# Designing a nanobody against a DUF1320 protein

The target is a DUF1320 domain-containing protein from Burkholderiales: MPYVDQAALERRYGIEEVAQRLSMLPAGGLGDIVRDATSMIDGYLASKYALPLAQVPEALVGYACAIARYKLLGDAVTENARAQYVDAVSWLRDVAAGRVVLQQVAPVPGNSPDTVVMLAPTERLFGRSGRP

The starting nanobody, numbered sequentially along its chain: QVQLQESGGGLVQPGGSLRLSCAASGFTLSSYFMRWYRQAPGEEREFVAFITPDSDFTNYADSVKGRFTISRDNGKNTLYLQMNSLKPEDTAVYFCVAYLGYGRSSWGQGTQVTVSS

In silico complex, binder last:
């Protein structure tokens, strides 16, 4: 589940600015940026939370927007955008350490990255009936 | 296809050490967040360790912090778990995991670690 989309970026940075930046990307470029930001955020969250999150806090959306904008700007990154990215990463590290707690429904135990993933090499054995 | 193959498990006495390896094929290991999980008999899978793509941040379960070290060698496309000061409660099947995003992951076959006198 992505934490950031075009609407969230537009809400934070304005419709005209976002449209301009997106028009400079190759086809599918926003999707790639969203995928990269989502994978990064999920990596920090997986130690404490079942994924996908049942509820995505607004603070996480804000930090995800900062990460996506940082990636969107590329070589044109300003010091302000870099500072916002650093703040987002610092916050994610605090979540991973348990210093910040996200509001969630009770977490799924232990195998949250495993939705329909097969485990046992001896069989696919659980086929796709195993949890990914 | 993304494939992960763990090795280096075995039987070891309490206080001993093992190094687990996880060879990746079909993808570049440095592009993904990597993890170790473990599962003891009759138990659910338990998070062990996490490393970022550029190896600039690691995180550990409290039960292994200070004893286990996650690392990677991008030149060999291989993830490692160095396990020191092993205890009987570390007995489990250990899994290498690549996080693909959107709640999906790729899991290795697992390697058995048994800590017993």
């Amino acid at each position: 589940m992505p934490y950031v989309d075009q609407a969230a970026l537009e809400r934070r940075y304005g419709i005209e600015e976002v449209a301009q930046r997106l028009s400079m990307l190759p086809a599918g470029g926003l999707g790639d940026i969203v995928r990269d930001a989502t994978s990064m955020i999920d990596g920090y969250l997986a130690s404490k939370y079942a994924l996908p999150l049942a509820q995505v806090p607004e603070a996480l959306v804000g930090y995800a927007c900062a990460i996506a904008r940082y990636k969107l700007l590329g070589d044109a990154v300003t010091e302000n955008a870099r500072a916002q990215y650093v703040d987002a990463v610092s916050w994610l590290r605090d979540v991973a350490a348990g210093r910040v707690v996200l509001q969630q429904v009770a977490p799924v135990p232990g195998n949250s990255p495993d939705t329909v993933v097969m485990l046992a090499p001896t069989e696919r054995l659980f086929g796709r009936s195993g949890r990914p | 296809q993304v494939q992960l193959q763990e090795s280096g498990g075995g039987l070891v006495q309490p206080g001993g050490s093992l190094r687990l390896s996880c060879a990746a094929s079909g993808f570049t290991l440095s592009s993904y967040f990597m993890r170790w999980y473990r599962q003891a008999p009759g138990e659910e899978r338990e998070f062990v360790a996490f490393i970022t793509p550029d190896s600039d941040f690691t995180n550990y379960a409290d039960s292994v912090k200070g004893r286990f070290t996650i690392s990677r060698d991008n030149g060999k496309n291989t993830l490692y778990l160095q396990m020191n000061s092993l205890k009987p409660e570390d007995t489990a099947v250990y899994f290498c995991v690549a996080y693909l995003g959107y709640g999906r992951s790729s899991w290795g076959q697992g390697t058995q670690v048994t800590v017993s006198s």

All structures and outcomes here come from computational prediction, not from an assay.

## Round 1: Tyr102 to Phe

Problem: What happens when CDR3's Tyr102 loses its hydroxyl?

Solution: Computed binding goes down, so the starting design remains the template, our best so far. Tyr102 rests against target Met1, Pro2 and Arg35, whereas the Phe variant cannot be placed reliably. Those contacts don't explain why the hydroxyl matters.

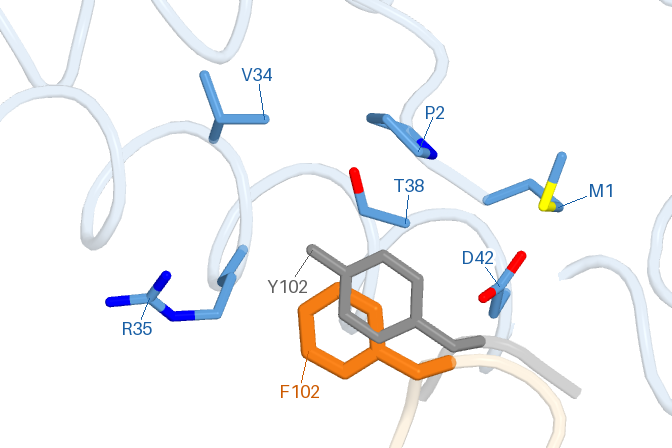
Tyr102 to Phe near target Met1, Pro2 and Arg35, with the old side chain gray, the new one orange and target residues blue. In every panel, a dashed line is a polar contact in that particular model; the description keeps to bonds found in a majority of the models.

## Round 2: Gly103 to Thr

Problem: How does a branched side chain fare at this CDR3 position?

Solution: It is expected to hurt. Gly103 only grazes target Asp42 and Pro113, yet Thr leaves the binding geometry uncertain. Branching may crowd or constrain the loop.

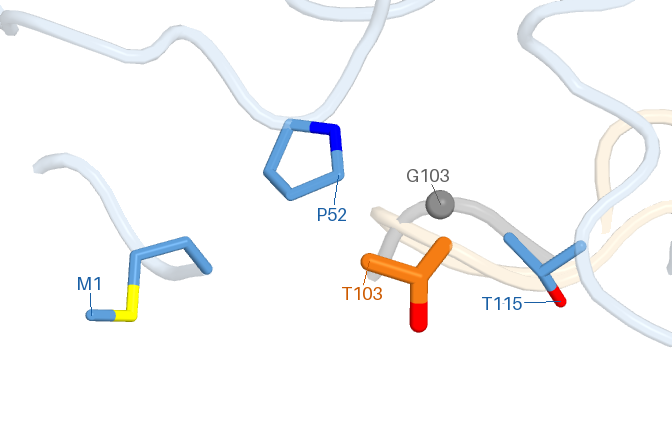
Gly103 to Thr, overlaid on the earlier pose, near target Met1, Pro52 and Thr115.

## Round 3: Phe33 to Val

Problem: What does trading this CDR1 ring for Val do?

Solution: The substitution is predicted to destabilize the complex. Phe33 covers Ser39, Met40, Gly43 and Tyr44 on a target helix. Val, probably too short to span that patch, yields no dependable pose.

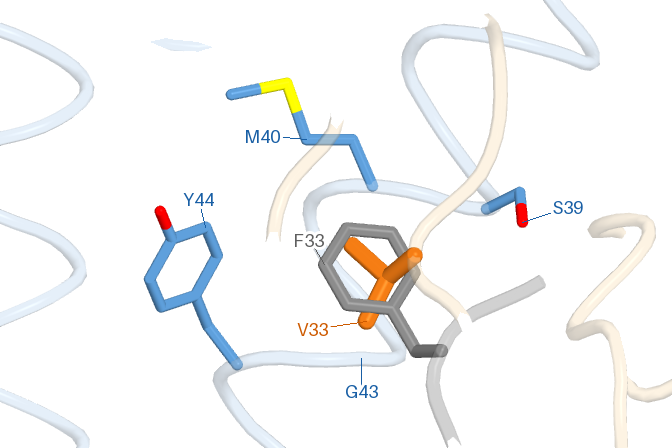
Phe33 to Val beside target Ser39, Met40, Gly43 and Tyr44.

## Round 4: Gly103 to His

Problem: Does a polar ring suit position 103?

Solution: His is predicted to be deleterious. Glycine's glancing contacts give way to an uncertain placement, suggesting limited room for bulk here.

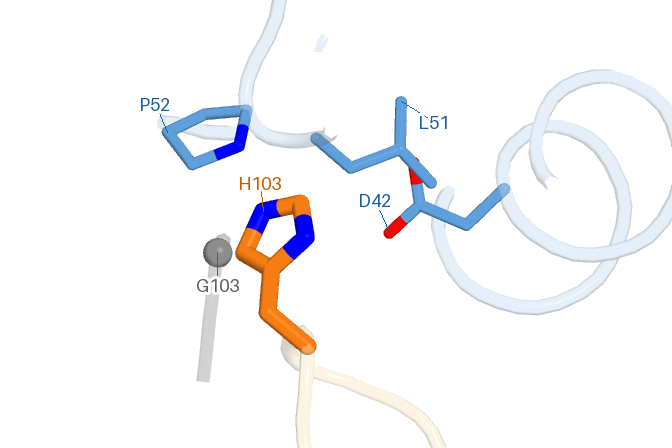
Gly103 to His near target Asp42, Leu51 and Pro52.

## Round 5: Phe50 to Val, Tyr102 to His

Problem: What if aromatic residues in CDR2 and CDR3 shrink together?

Solution: The pair is expected to hurt. In the template, Phe50 meets target Gly43 and Tyr44, while Tyr102 meets target Met1, Pro2 and Arg35. The variant docks unconvincingly, and neither substitution can be blamed alone.

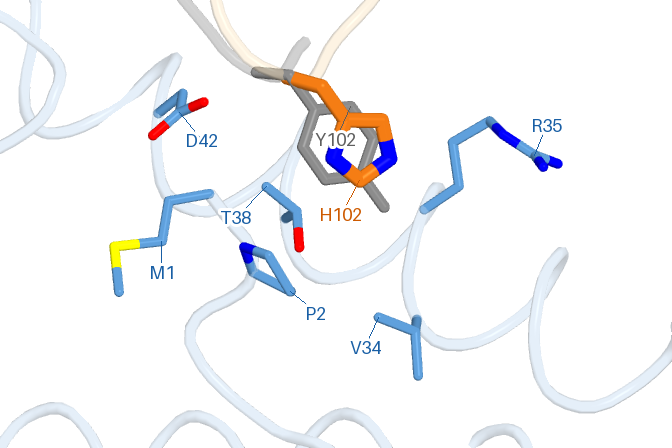
Tyr102 to His near target Met1, Pro2 and Arg35.

## Round 6: Phe57 to Leu, Ser105 to Asp

Problem: How does Leu in CDR2 combine with a negative charge in CDR3?

Solution: Computed binding falls. Phe57 lies against target Arg93, and Ser105 brushes target Asp114 and Val117. Losing a ring beside arginine could be costly, as could adding charge near aspartate, but no reliable structure settles the matter.

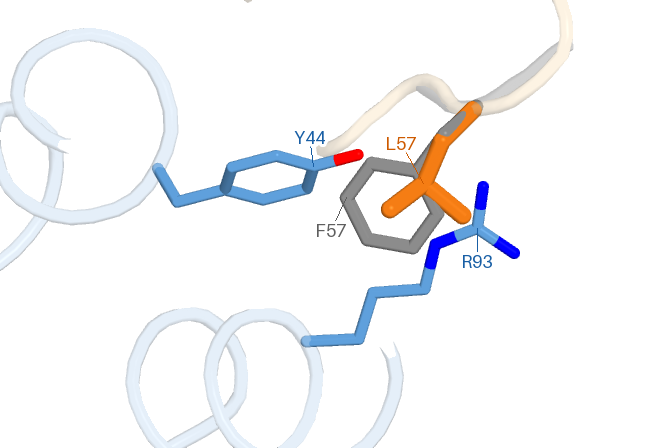
Phe57 to Leu, overlaid on the earlier pose, near target Tyr44 and Arg93.

## Round 7: Arg35 to His

Problem: What follows when the nanobody's own Arg35, in CDR1, becomes His?

Solution: Computed binding rises sharply, and His35 enters the template. It keeps arginine's contact with target Ala46 and adds a hydrogen bond to the target's Gly43 backbone. A compact ring plausibly fits this helix face better than a long, charged chain.

The pose also shifts: binder Tyr99 leaves target Asp42 and Leu51 for Gly43 and Ala46, and binder Tyr102 reaches target Val34.

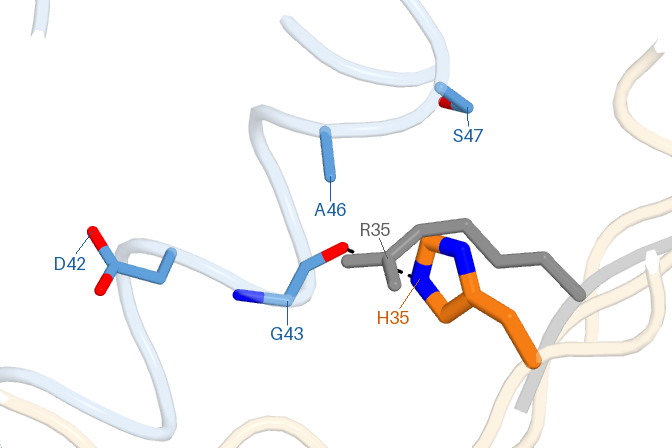
Binder Arg35 to His beside target Asp42, Gly43, Ala46 and Ser47.

## Round 8: His35 to Arg, Thr52 to Ser

Problem: What if Arg returns while CDR2's Thr52 loses a methyl group?

Solution: This is predicted to be strongly deleterious, with no trustworthy pose. It removes the His that bonds to target Gly43 and trims a residue touching target Tyr44. Round 7 implicates the reversal; the effect of Ser52 is unknown.

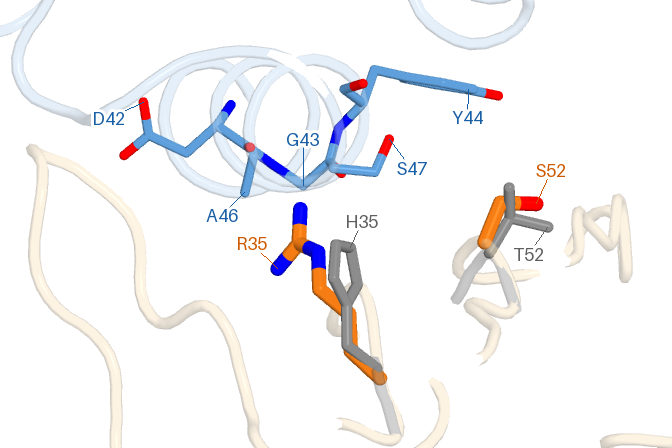
His35 to Arg and Thr52 to Ser, overlaid on the earlier pose, near target Gly43, Tyr44 and Ala46.

## Round 9: Gly101 to Ser, Tyr102 to Ala

Problem: How does CDR3 respond when one residue grows and its neighbor shrinks?

Solution: Computed binding drops steeply. The nanobody sits differently, with Ser101 skimming target Asp36 and the Ala102 backbone bonding to it. That apparently cannot replace tyrosine's packing against target Pro2, Val34 and Arg35, though either substitution may contribute.

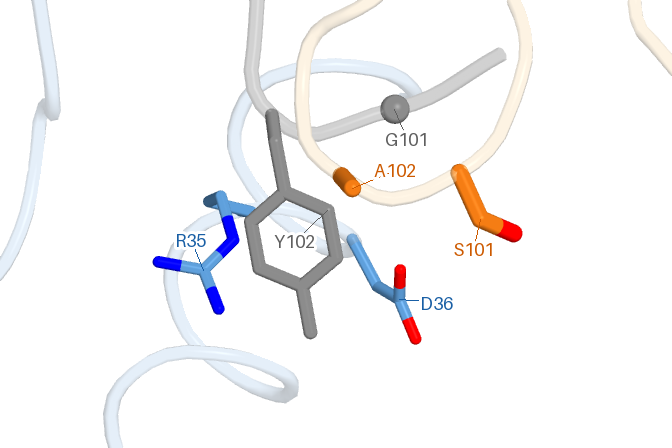
Gly101 to Ser and Tyr102 to Ala near target Arg35 and Asp36, with the old binder overlaid on the new pose.

## Round 10: Tyr99 to His

Problem: What does a smaller ring do at this CDR3 site?

Solution: It is expected to hurt. Both residues touch target Gly43 and Ala46 and bond through their backbone to target Ser39, so local contacts offer no explanation. Elsewhere, binder Tyr102 loses target Val34, while binder His35 gains packing against target Gly43.

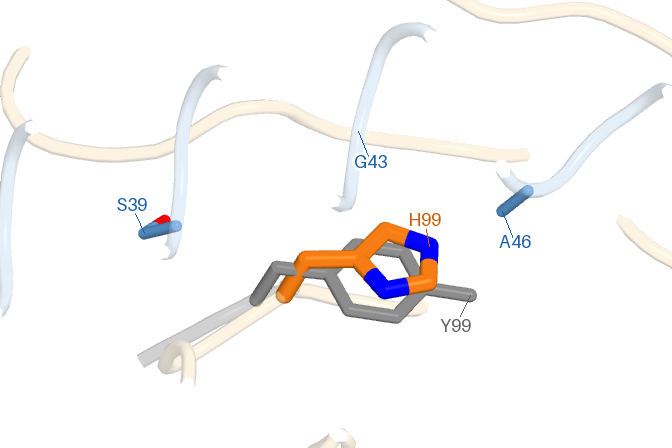
Tyr99 to His near target Ser39, Gly43 and Ala46, with the old binder overlaid on the new pose.

## Round 11: Phe50 to Ile

Problem: How does a branched hydrophobic residue compare with this CDR2 ring?

Solution: Ile is predicted to destabilize the complex greatly. Phe50 bridges target Tyr44 and Ala96, whereas the variant finds no clear placement. The ring's reach and flatness seem to matter beyond hydrophobicity.

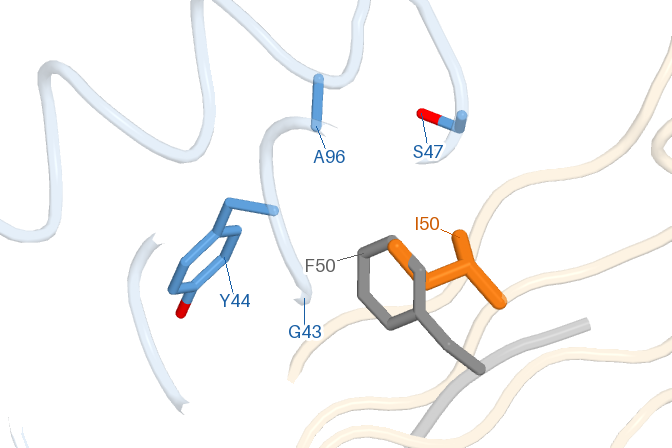
Phe50 to Ile near target Tyr44 and Ala96.

## Round 12: Phe57 to Tyr, Gly103 to Ser

Problem: What comes of adding hydroxyls to both CDR2 and CDR3?

Solution: The pair is predicted to be beneficial, and both join the template. Tyr57 retains contact with target Tyr44 and Arg93. Ser103 keeps glycine's backbone hydrogen bond to target Asp42 and adds packing against target Leu51 and Pro52. Serine may be small enough to fit, but neither substitution is tested alone.

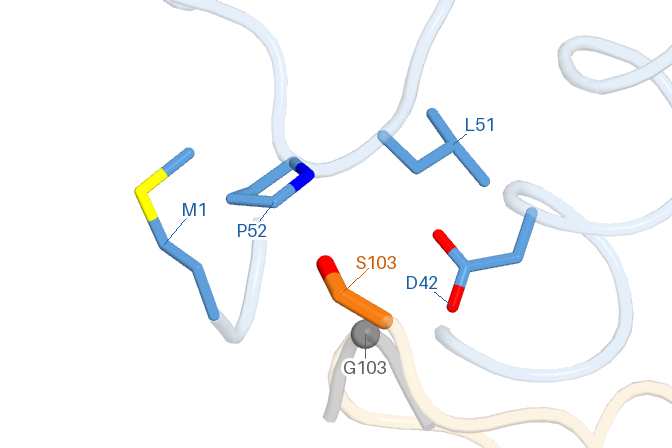
Gly103 to Ser near target Asp42, Leu51 and Pro52.

## Round 13: Tyr57 to Gln, Tyr102 to Met

Problem: What if flexible chains replace these two tyrosines?

Solution: Computed binding goes down. Gln57 hydrogen-bonds to target Arg93 but gives up the ring's packing, and binder Asp56 loses its salt bridge to that arginine. Met102 keeps target Pro2 and Thr38 but loses Met1, Gly31, Val34 and Arg35. Either set of losses could be responsible.

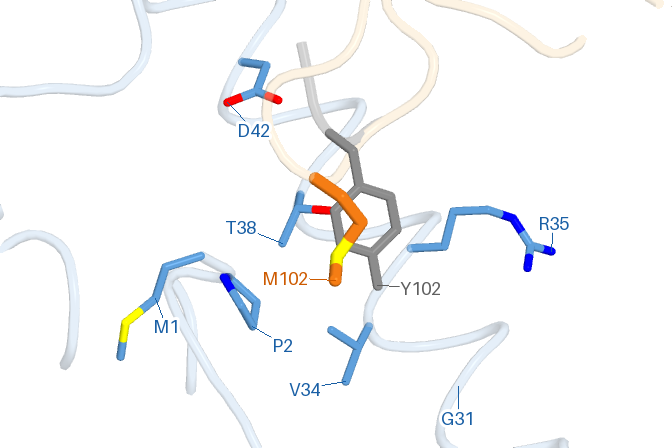
Tyr102 to Met near target Pro2, Gly31, Val34, Arg35 and Thr38.

## Round 14: Phe50 to Asp, Leu100 to Ser

Problem: How do polar replacements in CDR2 and CDR3 fare?

Solution: They are expected to hurt. Asp50 scarcely reaches target Tyr44 and loses Ala96, while position 100 stays peripheral. The shifted pose gains polar contacts, including a salt bridge from binder Asp54 to target Lys71, but binder His35 loses target Ala46 and Ser47. Lost packing probably outweighs the gains.

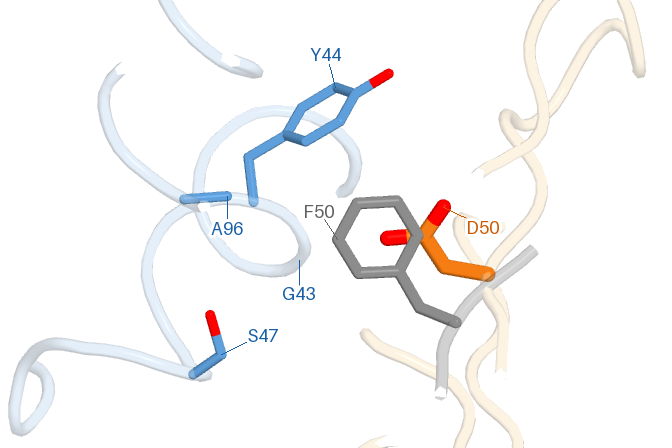
Phe50 to Asp near target Tyr44 and Ala96.

## Round 15: Phe27 to Asn, His35 to Tyr

Problem: What happens when CDR1 loses one ring and enlarges another?

Solution: The pair is predicted to stabilize the complex, and both are kept. Like His, Tyr35 bonds to the target's Gly43 backbone and touches Ala46. Neither residue at position 27 contacts the target steadily.

As the pose adjusts, binder Tyr57 gains a hydrogen bond to the target's Arg93 backbone, and binder Tyr99 trades one with target Ser39 for one with Asp42. Binder Tyr37 loses its bond to target Ala46. Credit cannot be divided between the substitutions.

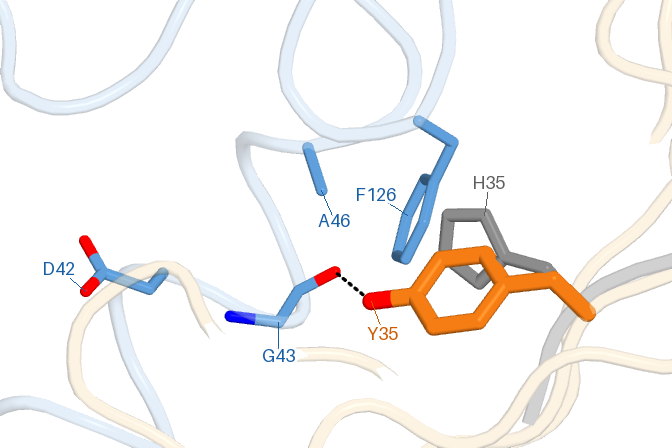
His35 to Tyr near target Gly43, Ala46 and Phe126, with the old binder overlaid on the new pose.

## What this target wants

The best design carries Phe27 to Asn, Arg35 to Tyr, Phe57 to Tyr and Gly103 to Ser. Its interface is confidently modelled, and its predicted binding is far better than at the start.

Its sequence: QVQLQESGGGLVQPGGSLRLSCAASGNTLSSYFMYWYRQAPGEEREFVAFITPDSDYTNYADSVKGRFTISRDNGKNTLYLQMNSLKPEDTAVYFCVAYLGYSRSSWGQGTQVTVSS

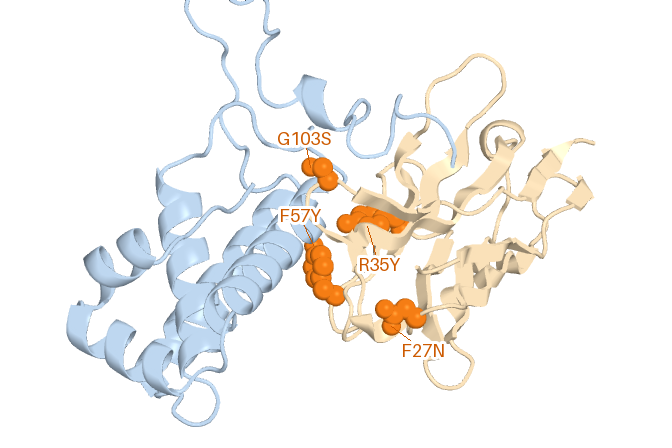
The final complex, with the target pale blue, the binder pale orange and substituted side chains as orange spheres.

The predictions favor aromatic rings around target Gly43 and Tyr44: Phe at binder positions 33 and 50, and Tyr or His at 35 to bond with the helix backbone. Binder Asp56 and Tyr57 engage target Arg93 through charge and packing. In CDR3, they favor Tyr99 beside target Asp42, Tyr102 against target Arg35, and a small residue such as Ser at 103.

They disfavor Arg at binder position 35, Thr or His at 103 (tested only in the starting design), and smaller or nonaromatic replacements for the interface rings.